# Substitutions in a minibinder against an SMP-30/gluconolactonase/LRE family protein

A phenylalanine in a glycine-rich loop marked the binding site on the target, an SMP-30/gluconolactonase/LRE family protein from Actinomycetes. All structures and outcomes described here were computed, and none came from experiment.

Target sequence: MTIEMIADGLGFTEGPAYLPDGRVAVASVSHGCVYIMDPGGGSPERIDTGGGPNGLCVGSDGSIYVAQNGGNFGADATAGPGVQVIRDGRVDFLAEGMDAPNDLVLGPDGRLWVTDTRAEMDFFHPDESKPVMAVDR

Starting binder, 76 residues: MKTLKIKKGDIELPAVLARKGDMLIMTIPKPDSPDDFAILNIPAPDLEEDEEEVEELKEAIKKVLGDVEVEIEEVN

Predicted structure:
Amino acid sequence: MTIEMIADGLGFTEGPAYLPDGRVAVASVSHGCVYIMDPGGGSPERIDTGGGPNGLCVGSDGSIYVAQNGGNFGADATAGPGVQVIRDGRVDFLAEGMDAPNDLVLGPDGRLWVTDTRAEMDFFHPDESKPVMAVDR
Amino acid sequence: MKTLKIKKGDIELPAVLARKGDMLIMTIPKPDSPDDFAILNIPAPDLEEDEEEVEELKEAIKKVLGDVEVEIEEVN
């Protein structure tokens, strides 16, 4: 059984996801970008999102949906919290005005379901701290 | 479903996994350079039923990550 390190040096990476063509996307929270790489290795492609991108999910058309936590986690650029989409190397917001999005999935109805950590969390009842929001894509 | 937990000493390293078929992609801080995350491509056969393959997997992960403990855990 052979295991390979296919990349390092990309900062605090999270949210690995497969693209339809078999490549892998990861969010770099600290670099404020999404890296796309071949699972066999090689130099990653970088797509700047700003802020602190976190969870990713990928549509069948290759669109990459990003839970953007926001802020500046060591990135060169700031982005507010929200949900971003990457299509053809371009980054746009689908939704803004969230508190701290951290993860997302595509639901069976084609909408994105996003975990948004609210700033006014009840520390004594933490199971109530992650509301789920639906976002049209 | 089963997942991987990786520890260095008493500290669990925060690994994130994506699965496609028999393959896993893992993002994990390097044990000796925790400011630098590694991205691993892991063949993960049937972890439910083959203890020999599980032990092979644990040893292969240790060869890449070094002095760590690898555990298989059920995710509810």
């Amino acid at each position: 059984m052979t295991i390979e390190m296919i990349a390092d040096g990309l900062g605090f990476t999270e949210g690995p996801a497969y693209l339809p063509d078999g490549r892998v996307a990861v969010a770099s929270v600290s670099h404020g970008c999404v890296y796309i790489m071949d699972p066999g290795g090689g130099s990653p492609e970088r797509i700047d999102t700003g802020g602190g991108p976190n969870g990713l999910c990928v549509g069948s058309d290759g669109s990459i949906y990003v839970a953007q936590n926001g802020g500046n986690f060591g990135a060169d650029a700031t982005a507010g919290p929200g949900v971003q989409v990457i299509r053809d190397g371009r980054v746009d917001f689908l939704a803004e005005g969230m508190d701290a999005p951290n993860d997302l999935v595509l639901g069976p109805d084609g909408r994105l379901w996003v975990t948004d950590t609210r700033a006014e969390m009840d520390f004594f009842h933490p199971d109530e701290s992650k509301p789920v929001m639906a976002v049209d894509r | 479903m089963k997942t991987l937990k990786i520890k260095k000493g008493d500290i669990e390293l925060p690994a994130v996994l994506a699965r496609k078929g028999d393959m896993l992609i893992m993002t994990i801080p390097k044990p000796d350079s925790p400011d630098d995350f590694a991205i691993l491509n892991i063949p993960a056969p049937d972890l439910e039923e083959d203890e020999e393959e599980v032990e092979e997997l644990k040893e292969a992960i240790k060869k890449v990550l070094g002095d760590v403990e690898v555990e298989i855990e059920e995710v509810n």

In the starting complex, binder strand 4 paired with the target's N-terminal strand, and helix 1 covered target M1, I3 and M5. Binder strands 2 and 3 lay against target P16 and Y18, beyond the loop bearing F12. Each variant was made from, and compared with, the best design so far, called the incumbent. All substitutions refer to the binder.

## 1. M23R

Binder M23, in strand 3, only grazed target Y18. With M23R, the binder was predicted to bind about as well as before, and the starting design remained the incumbent. Arginine made similarly marginal contact, which probably left its charge little to act on.

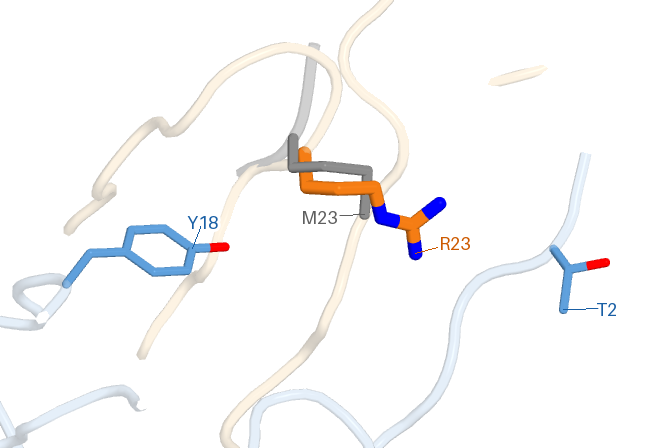
M23R with target T2 and Y18, showing the old side chain in gray, the new one in orange and target residues in blue. In every panel, a dashed line is a polar contact in that particular model; the text counts only contacts that most of the models share.

## 2. F37S

Binder F37, in strand 4, rested against target F12. The predicted effect of F37S on binding was an improvement, and the variant became the incumbent. Serine paired its backbone with target G11 and hydrogen-bonded to the backbone and side chain of target T13. Target F12 now met binder P29 and formed a backbone hydrogen bond with binder D35. Removing the ring probably let the target loop come close enough to satisfy its polar groups.

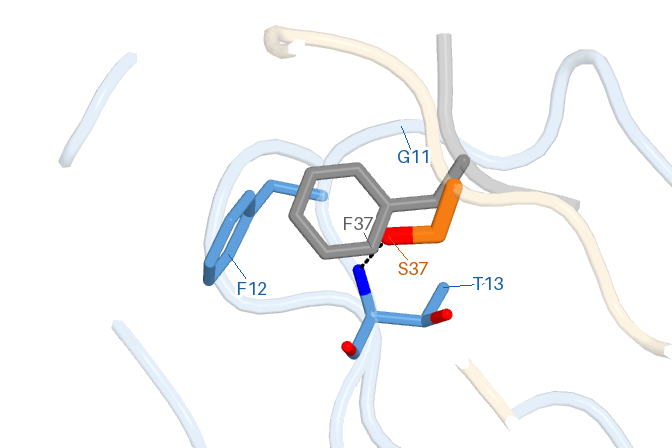
F37S with target G11, F12 and T13.

## 3. S37H

Binder S37 was hydrogen-bonded to target G11 and T13. Predicted affinity for the S37H variant fell sharply, so serine was kept. Histidine preserved those bonds and touched target F12, but binder P29 lost F12 and binder I61 lost target I3. Since phenylalanine also fared worse than serine, the position seemed to favor smallness as well as hydrogen bonding.

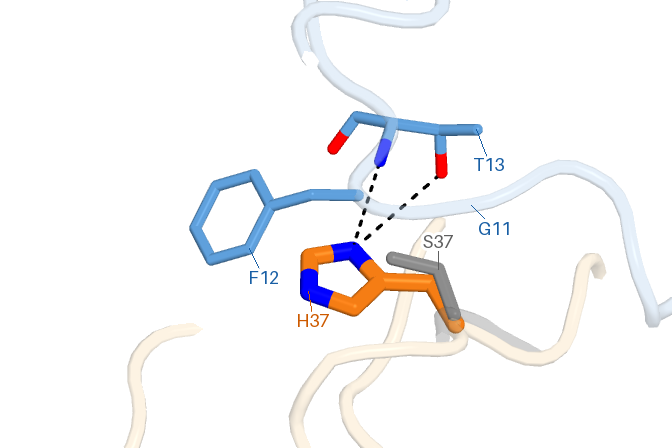
S37H with target G11, F12 and T13.

## 4. I42M

Binder I42, in strand 4, lay against target I3. In silico, I42M raised affinity for the target, and it was carried forward. Methionine kept the same partner, while neighboring binder P43 gained contact with target M1. A flexible, unbranched side chain may have fitted this hydrophobic patch more easily, although the contacts changed too little to establish that.

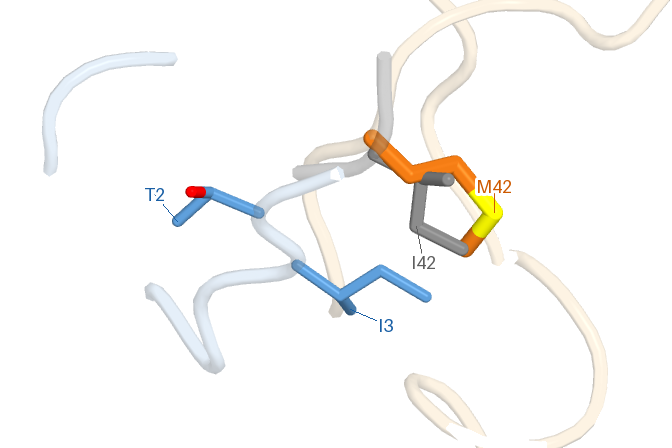
I42M with target T2 and I3.

## 5. N41D, I61P and V64Q

Binder N41, in strand 4, hydrogen-bonded to the backbones of target E4 and P39. In helix 1, I61 touched target I3, and V64 touched target I3 and M5. Per the model, binding moved steeply downward after N41D, I61P and V64Q, and the variant was discarded.

Aspartate kept the pairing with target E4 and touched I6, but lost the bond to P39. Proline still met target I3, while glutamine traded hydrophobic contacts for a hydrogen bond to the I3 backbone. A proline-distorted helix, a more polar patch or a negative charge near target E4 could each have contributed.

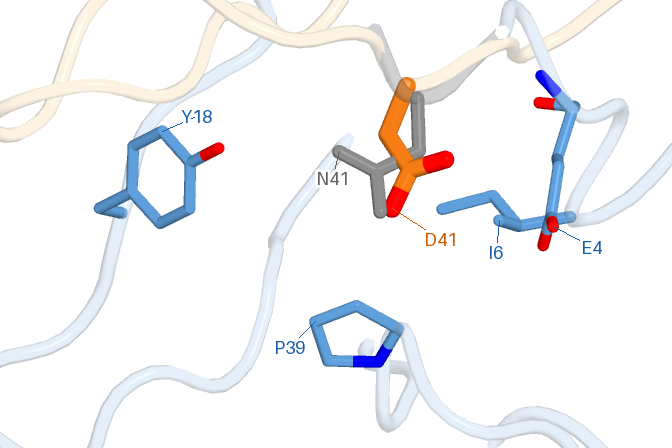
N41D with target E4, I6, Y18 and P39.

## 6. L40A

Binder L40, in strand 4, contacted target I3 and M5. With L40A, the binder ended up with weaker predicted binding, and leucine was retained. Alanine reached only target M5, and binder D36 and S37 lost hydrogen bonds to the target loop, though binder T27 gained contacts there. The shorter side chain probably left the hydrophobic patch underfilled.

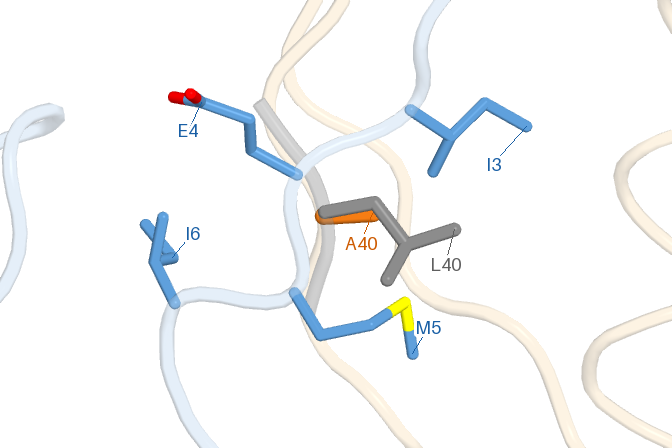
L40A with target I3, E4, M5 and I6.

## 7. L24I, D36Y and I39Y

Binder L24, in strand 3, skimmed target Y18, and loop residue D36 hydrogen-bonded to the backbone of target G9, L10 and G11. In strand 4, I39 paired with target I6 and A7 and nestled against target V26 and M37. The computed effect of L24I, D36Y and I39Y was a large reduction in binding, and none was kept.

The model could not place this binder reliably, so no new contacts could be read. Losing aspartate's hydrogen bonds or burying a tyrosine hydroxyl were plausible but untested causes.

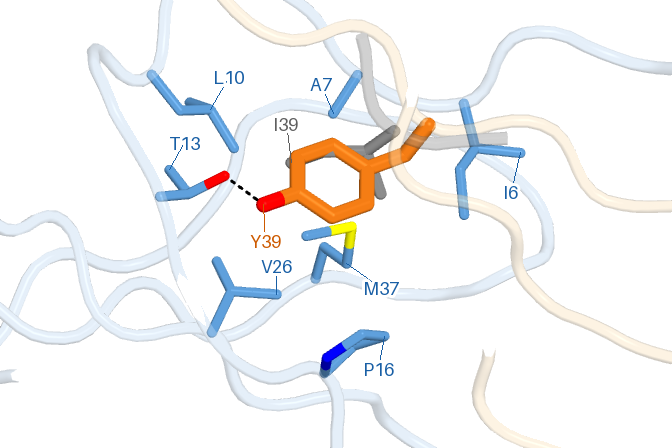
I39Y with target residues including I6, A7, V26 and M37.

## 8. D35L, I39W and N41Y

Binder loop residue D35 shared a backbone hydrogen bond with target F12. Binder I39 sat among target I6, A7, V26 and M37, and N41 bonded to target E4 and P39. Predicted affinity for the variant with D35L, I39W and N41Y dropped greatly, leaving the incumbent in place. Again, no dependable binding arrangement emerged. Two large rings on the same face of strand 4 may have obstructed strand pairing, but D35L could not be excluded as a cause.

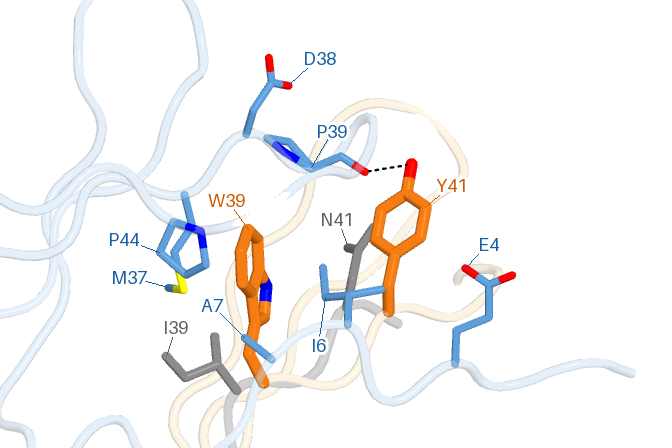
I39W and N41Y with target residues including E4, I6, A7, M37 and P39.

## 9. P34I

Binder P34, in a loop, lay at the fringe of target F12. In silico, P34I left affinity essentially unaltered and was not adopted. Isoleucine came no more firmly into contact, so its hydrophobic surface presumably went unused.

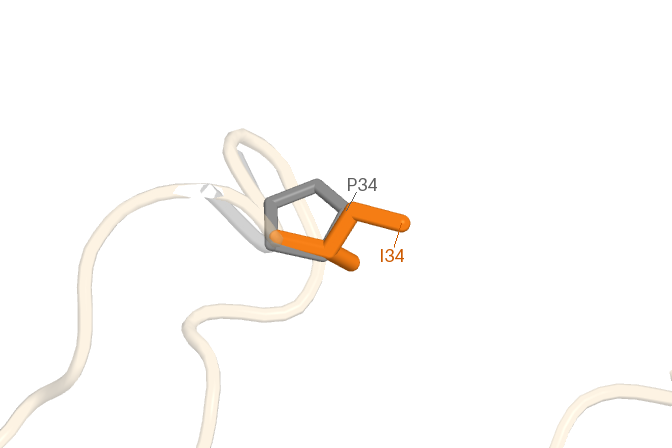
P34I, with no target residue near enough to be drawn.

## 10. K20E, I39F and A60L

Binder K20, in strand 2, leaned on target Y18. Binder I39 occupied the pocket by target I6, V26 and M37, and A60, in helix 1, touched target I3. Per the model, binding moved neither up nor down appreciably after K20E, I39F and A60L, and the incumbent stood.

Glutamate still met target Y18. Phenylalanine kept the strand pairing and extended to target P16, V24 and A25, while leucine added target M1 and T2. Elsewhere, binder A18 lost target Y18 and binder V64 lost target M5, so gains and losses may have cancelled. The pocket could evidently hold an aromatic ring, at least in this combination.

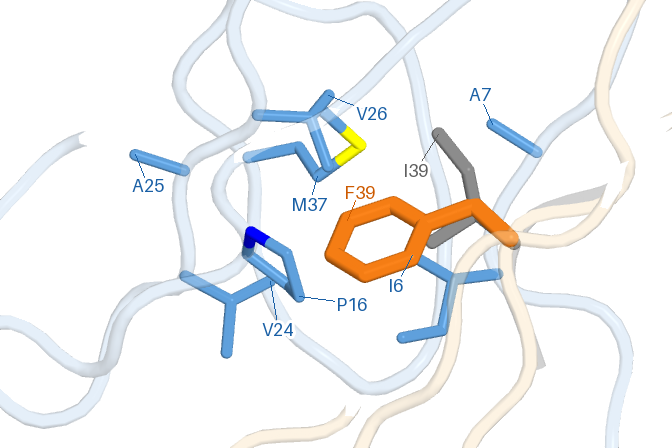
I39F with target residues including I6, P16, V24, V26 and M37.

## 11. M23R

Binder M23 still made only glancing contact with target Y18, now in a design carrying F37S and I42M. As for M23R in this background, predicted binding ended up about the same, and methionine stayed. Arginine again remained peripheral, consistent with a position that contributed little.

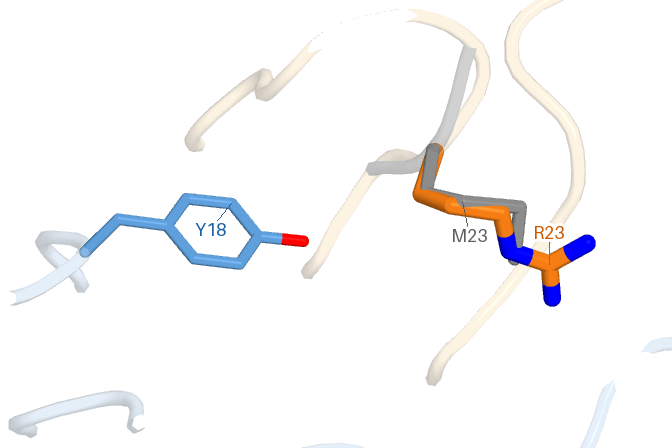
M23R with target Y18.

## 12. A38W

Binder A38, in strand 4, sat against target M5. The modelled effect of A38W on binding was a reduction, so alanine was kept. Tryptophan reached target M5 and D8, but binder V64 lost M5, and binder S37 and N41 lost hydrogen bonds to target T13 and P39, respectively. The larger side chain probably disturbed the fit of its neighbors.

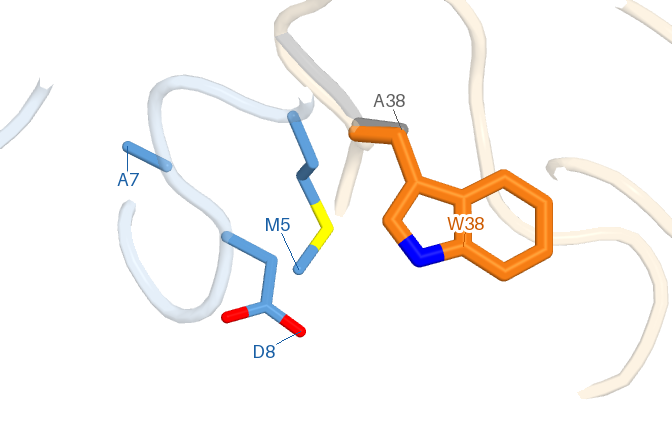
A38W with target M5, A7 and D8.

## 13. V16T, L17M and I25V

In binder strand 2, V16 rested on target P16 and L17 brushed it. In strand 3, I25 contacted target Y18 and V24. Predicted affinity for the variant with V16T, L17M and I25V went up, and it became the incumbent.

Threonine hydrogen-bonded to the backbone of target G15, whereas methionine stayed marginal. Valine touched target P16, Y18 and V24, and the backbones of binder L24 and V25 now bonded to Y18. Binder K20 gained bonds to the backbone of target L19 and P20, although binder A18 lost its contacts. A closer, more polar fit seemed likely, but no substitution could be credited individually.

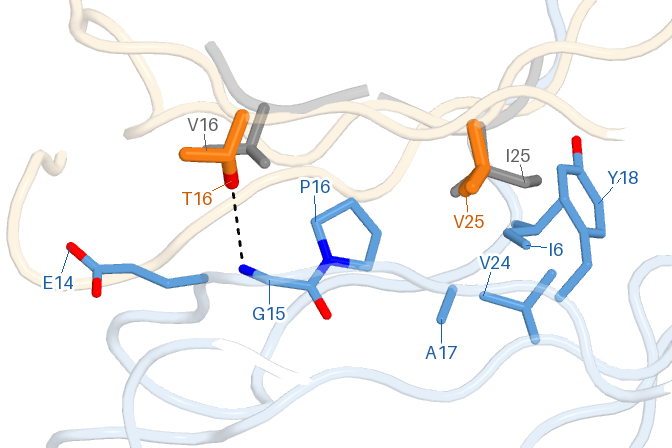
I25V and V16T with target residues including G15, P16, Y18 and V24.

## 14. P34I, N41V and E53A

Binder P34 was marginal to target F12, and E53, in helix 1, contacted target M1. Binder N41 now paired with target E4, touched I6 and hydrogen-bonded to Y18. In silico, P34I, N41V and E53A together lowered affinity, and they were dropped.

Isoleucine remained peripheral, and alanine largely lost target M1. Valine kept target E4 and I6, but the bonds from binder positions 24, 25 and 41 to target Y18 disappeared. Because P34I alone had been neutral earlier, N41V and E53A were the likelier causes.

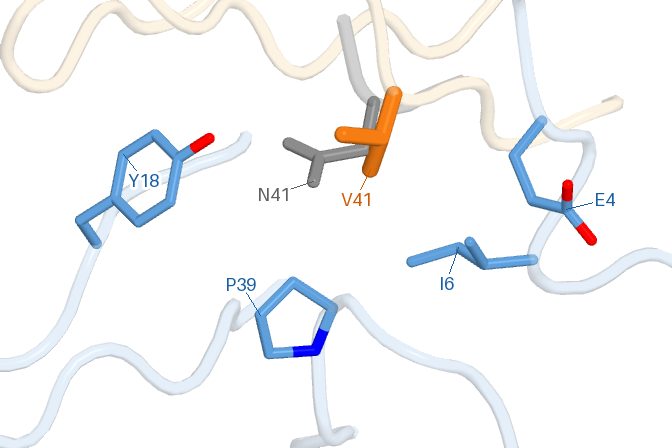
N41V with target E4, I6, Y18 and P39.

## 15. A38E

Binder A38 still lay against target M5. Per the model, binding moved downward after A38E, and the incumbent was unchanged. Glutamate kept that contact, but binder V64 lost M5, as it had with tryptophan. Size was the simplest explanation for both results, although a negative charge near target D8 may have added a penalty here.

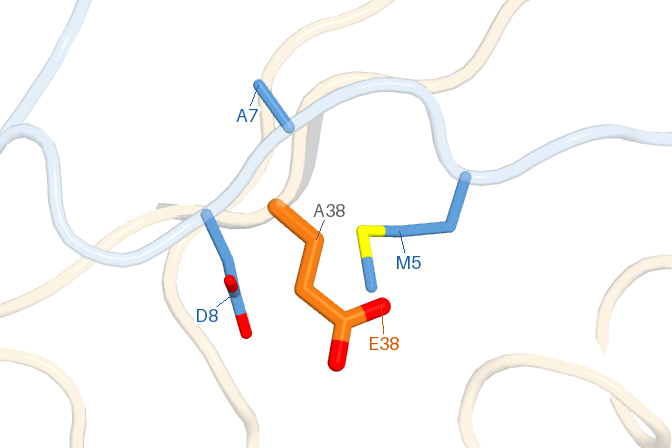
A38E with target M5, A7 and D8.

## 16. A38L, N41V and G66P

Binder A38 touched target M5, and N41 engaged target E4, I6 and Y18. Binder loop residue G66 had no consistent partner on the target. With A38L, N41V and G66P, the binder was predicted to bind worse, and the variant was not retained.

Leucine only brushed target M5, A7 and D8, binder V64 again lost M5, and proline made no lasting contact. As in the other N41V variant, the hydrogen bonds to target Y18 vanished. These recurring losses pointed to positions 38 and 41, without separating their effects or excluding G66P.

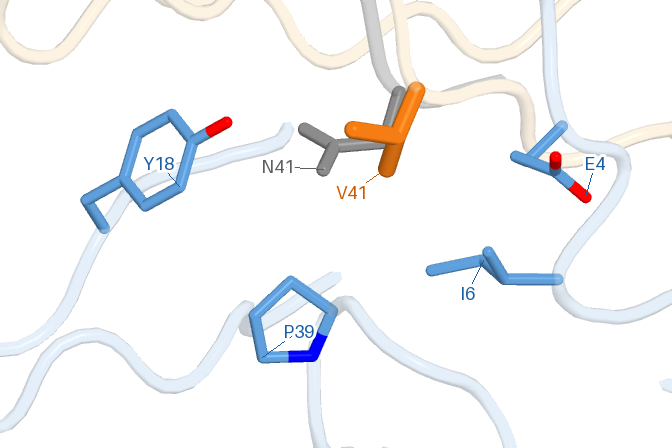
N41V with target E4, I6, Y18 and P39.

## Final design

The best design was variant 13, which carried V16T, L17M, I25V, F37S and I42M. It was predicted to bind far better than the starting design, with a confidently modelled interface.

Final sequence: MKTLKIKKGDIELPATMARKGDMLVMTIPKPDSPDDSAILNMPAPDLEEDEEEVEELKEAIKKVLGDVEVEIEEVN

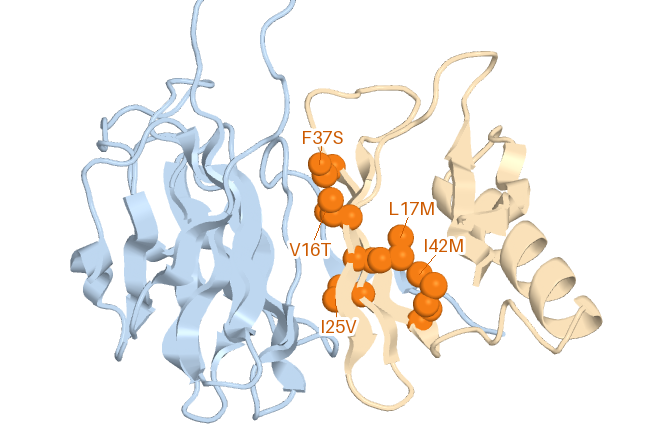
The final complex, with the target in pale blue, the binder in pale orange and side chains that differ from the start as orange spheres.

## What the predictions favored

The predictions favored backbone pairing between binder strand 4 and target E4, I6 and A7, supported by hydrophobic side chains. Binder L40 and M42, with L57, A60, I61 and V64 in helix 1, covered target M1, I3 and M5. Binder I39 filled the pocket by target V26 and M37, where phenylalanine was tolerated in one combination but brought no evident gain.

Along the target's G9 to G15 loop, the preferred design offered compact polar groups: serine at binder position 37, supported by D36, T27 and T16. Around target Y18, it used N41 and the backbone of strand 3 for hydrogen bonds. Binder positions 23 and 34 appeared indifferent to the substitutions tried.

The predictions argued against a ring at binder position 37, enlarging A38 and shortening L40. On weaker evidence from combined substitutions, they also discouraged replacing N41, placing tyrosine or tryptophan at position 39, and putting proline or a polar residue into the hydrophobic face of helix 1.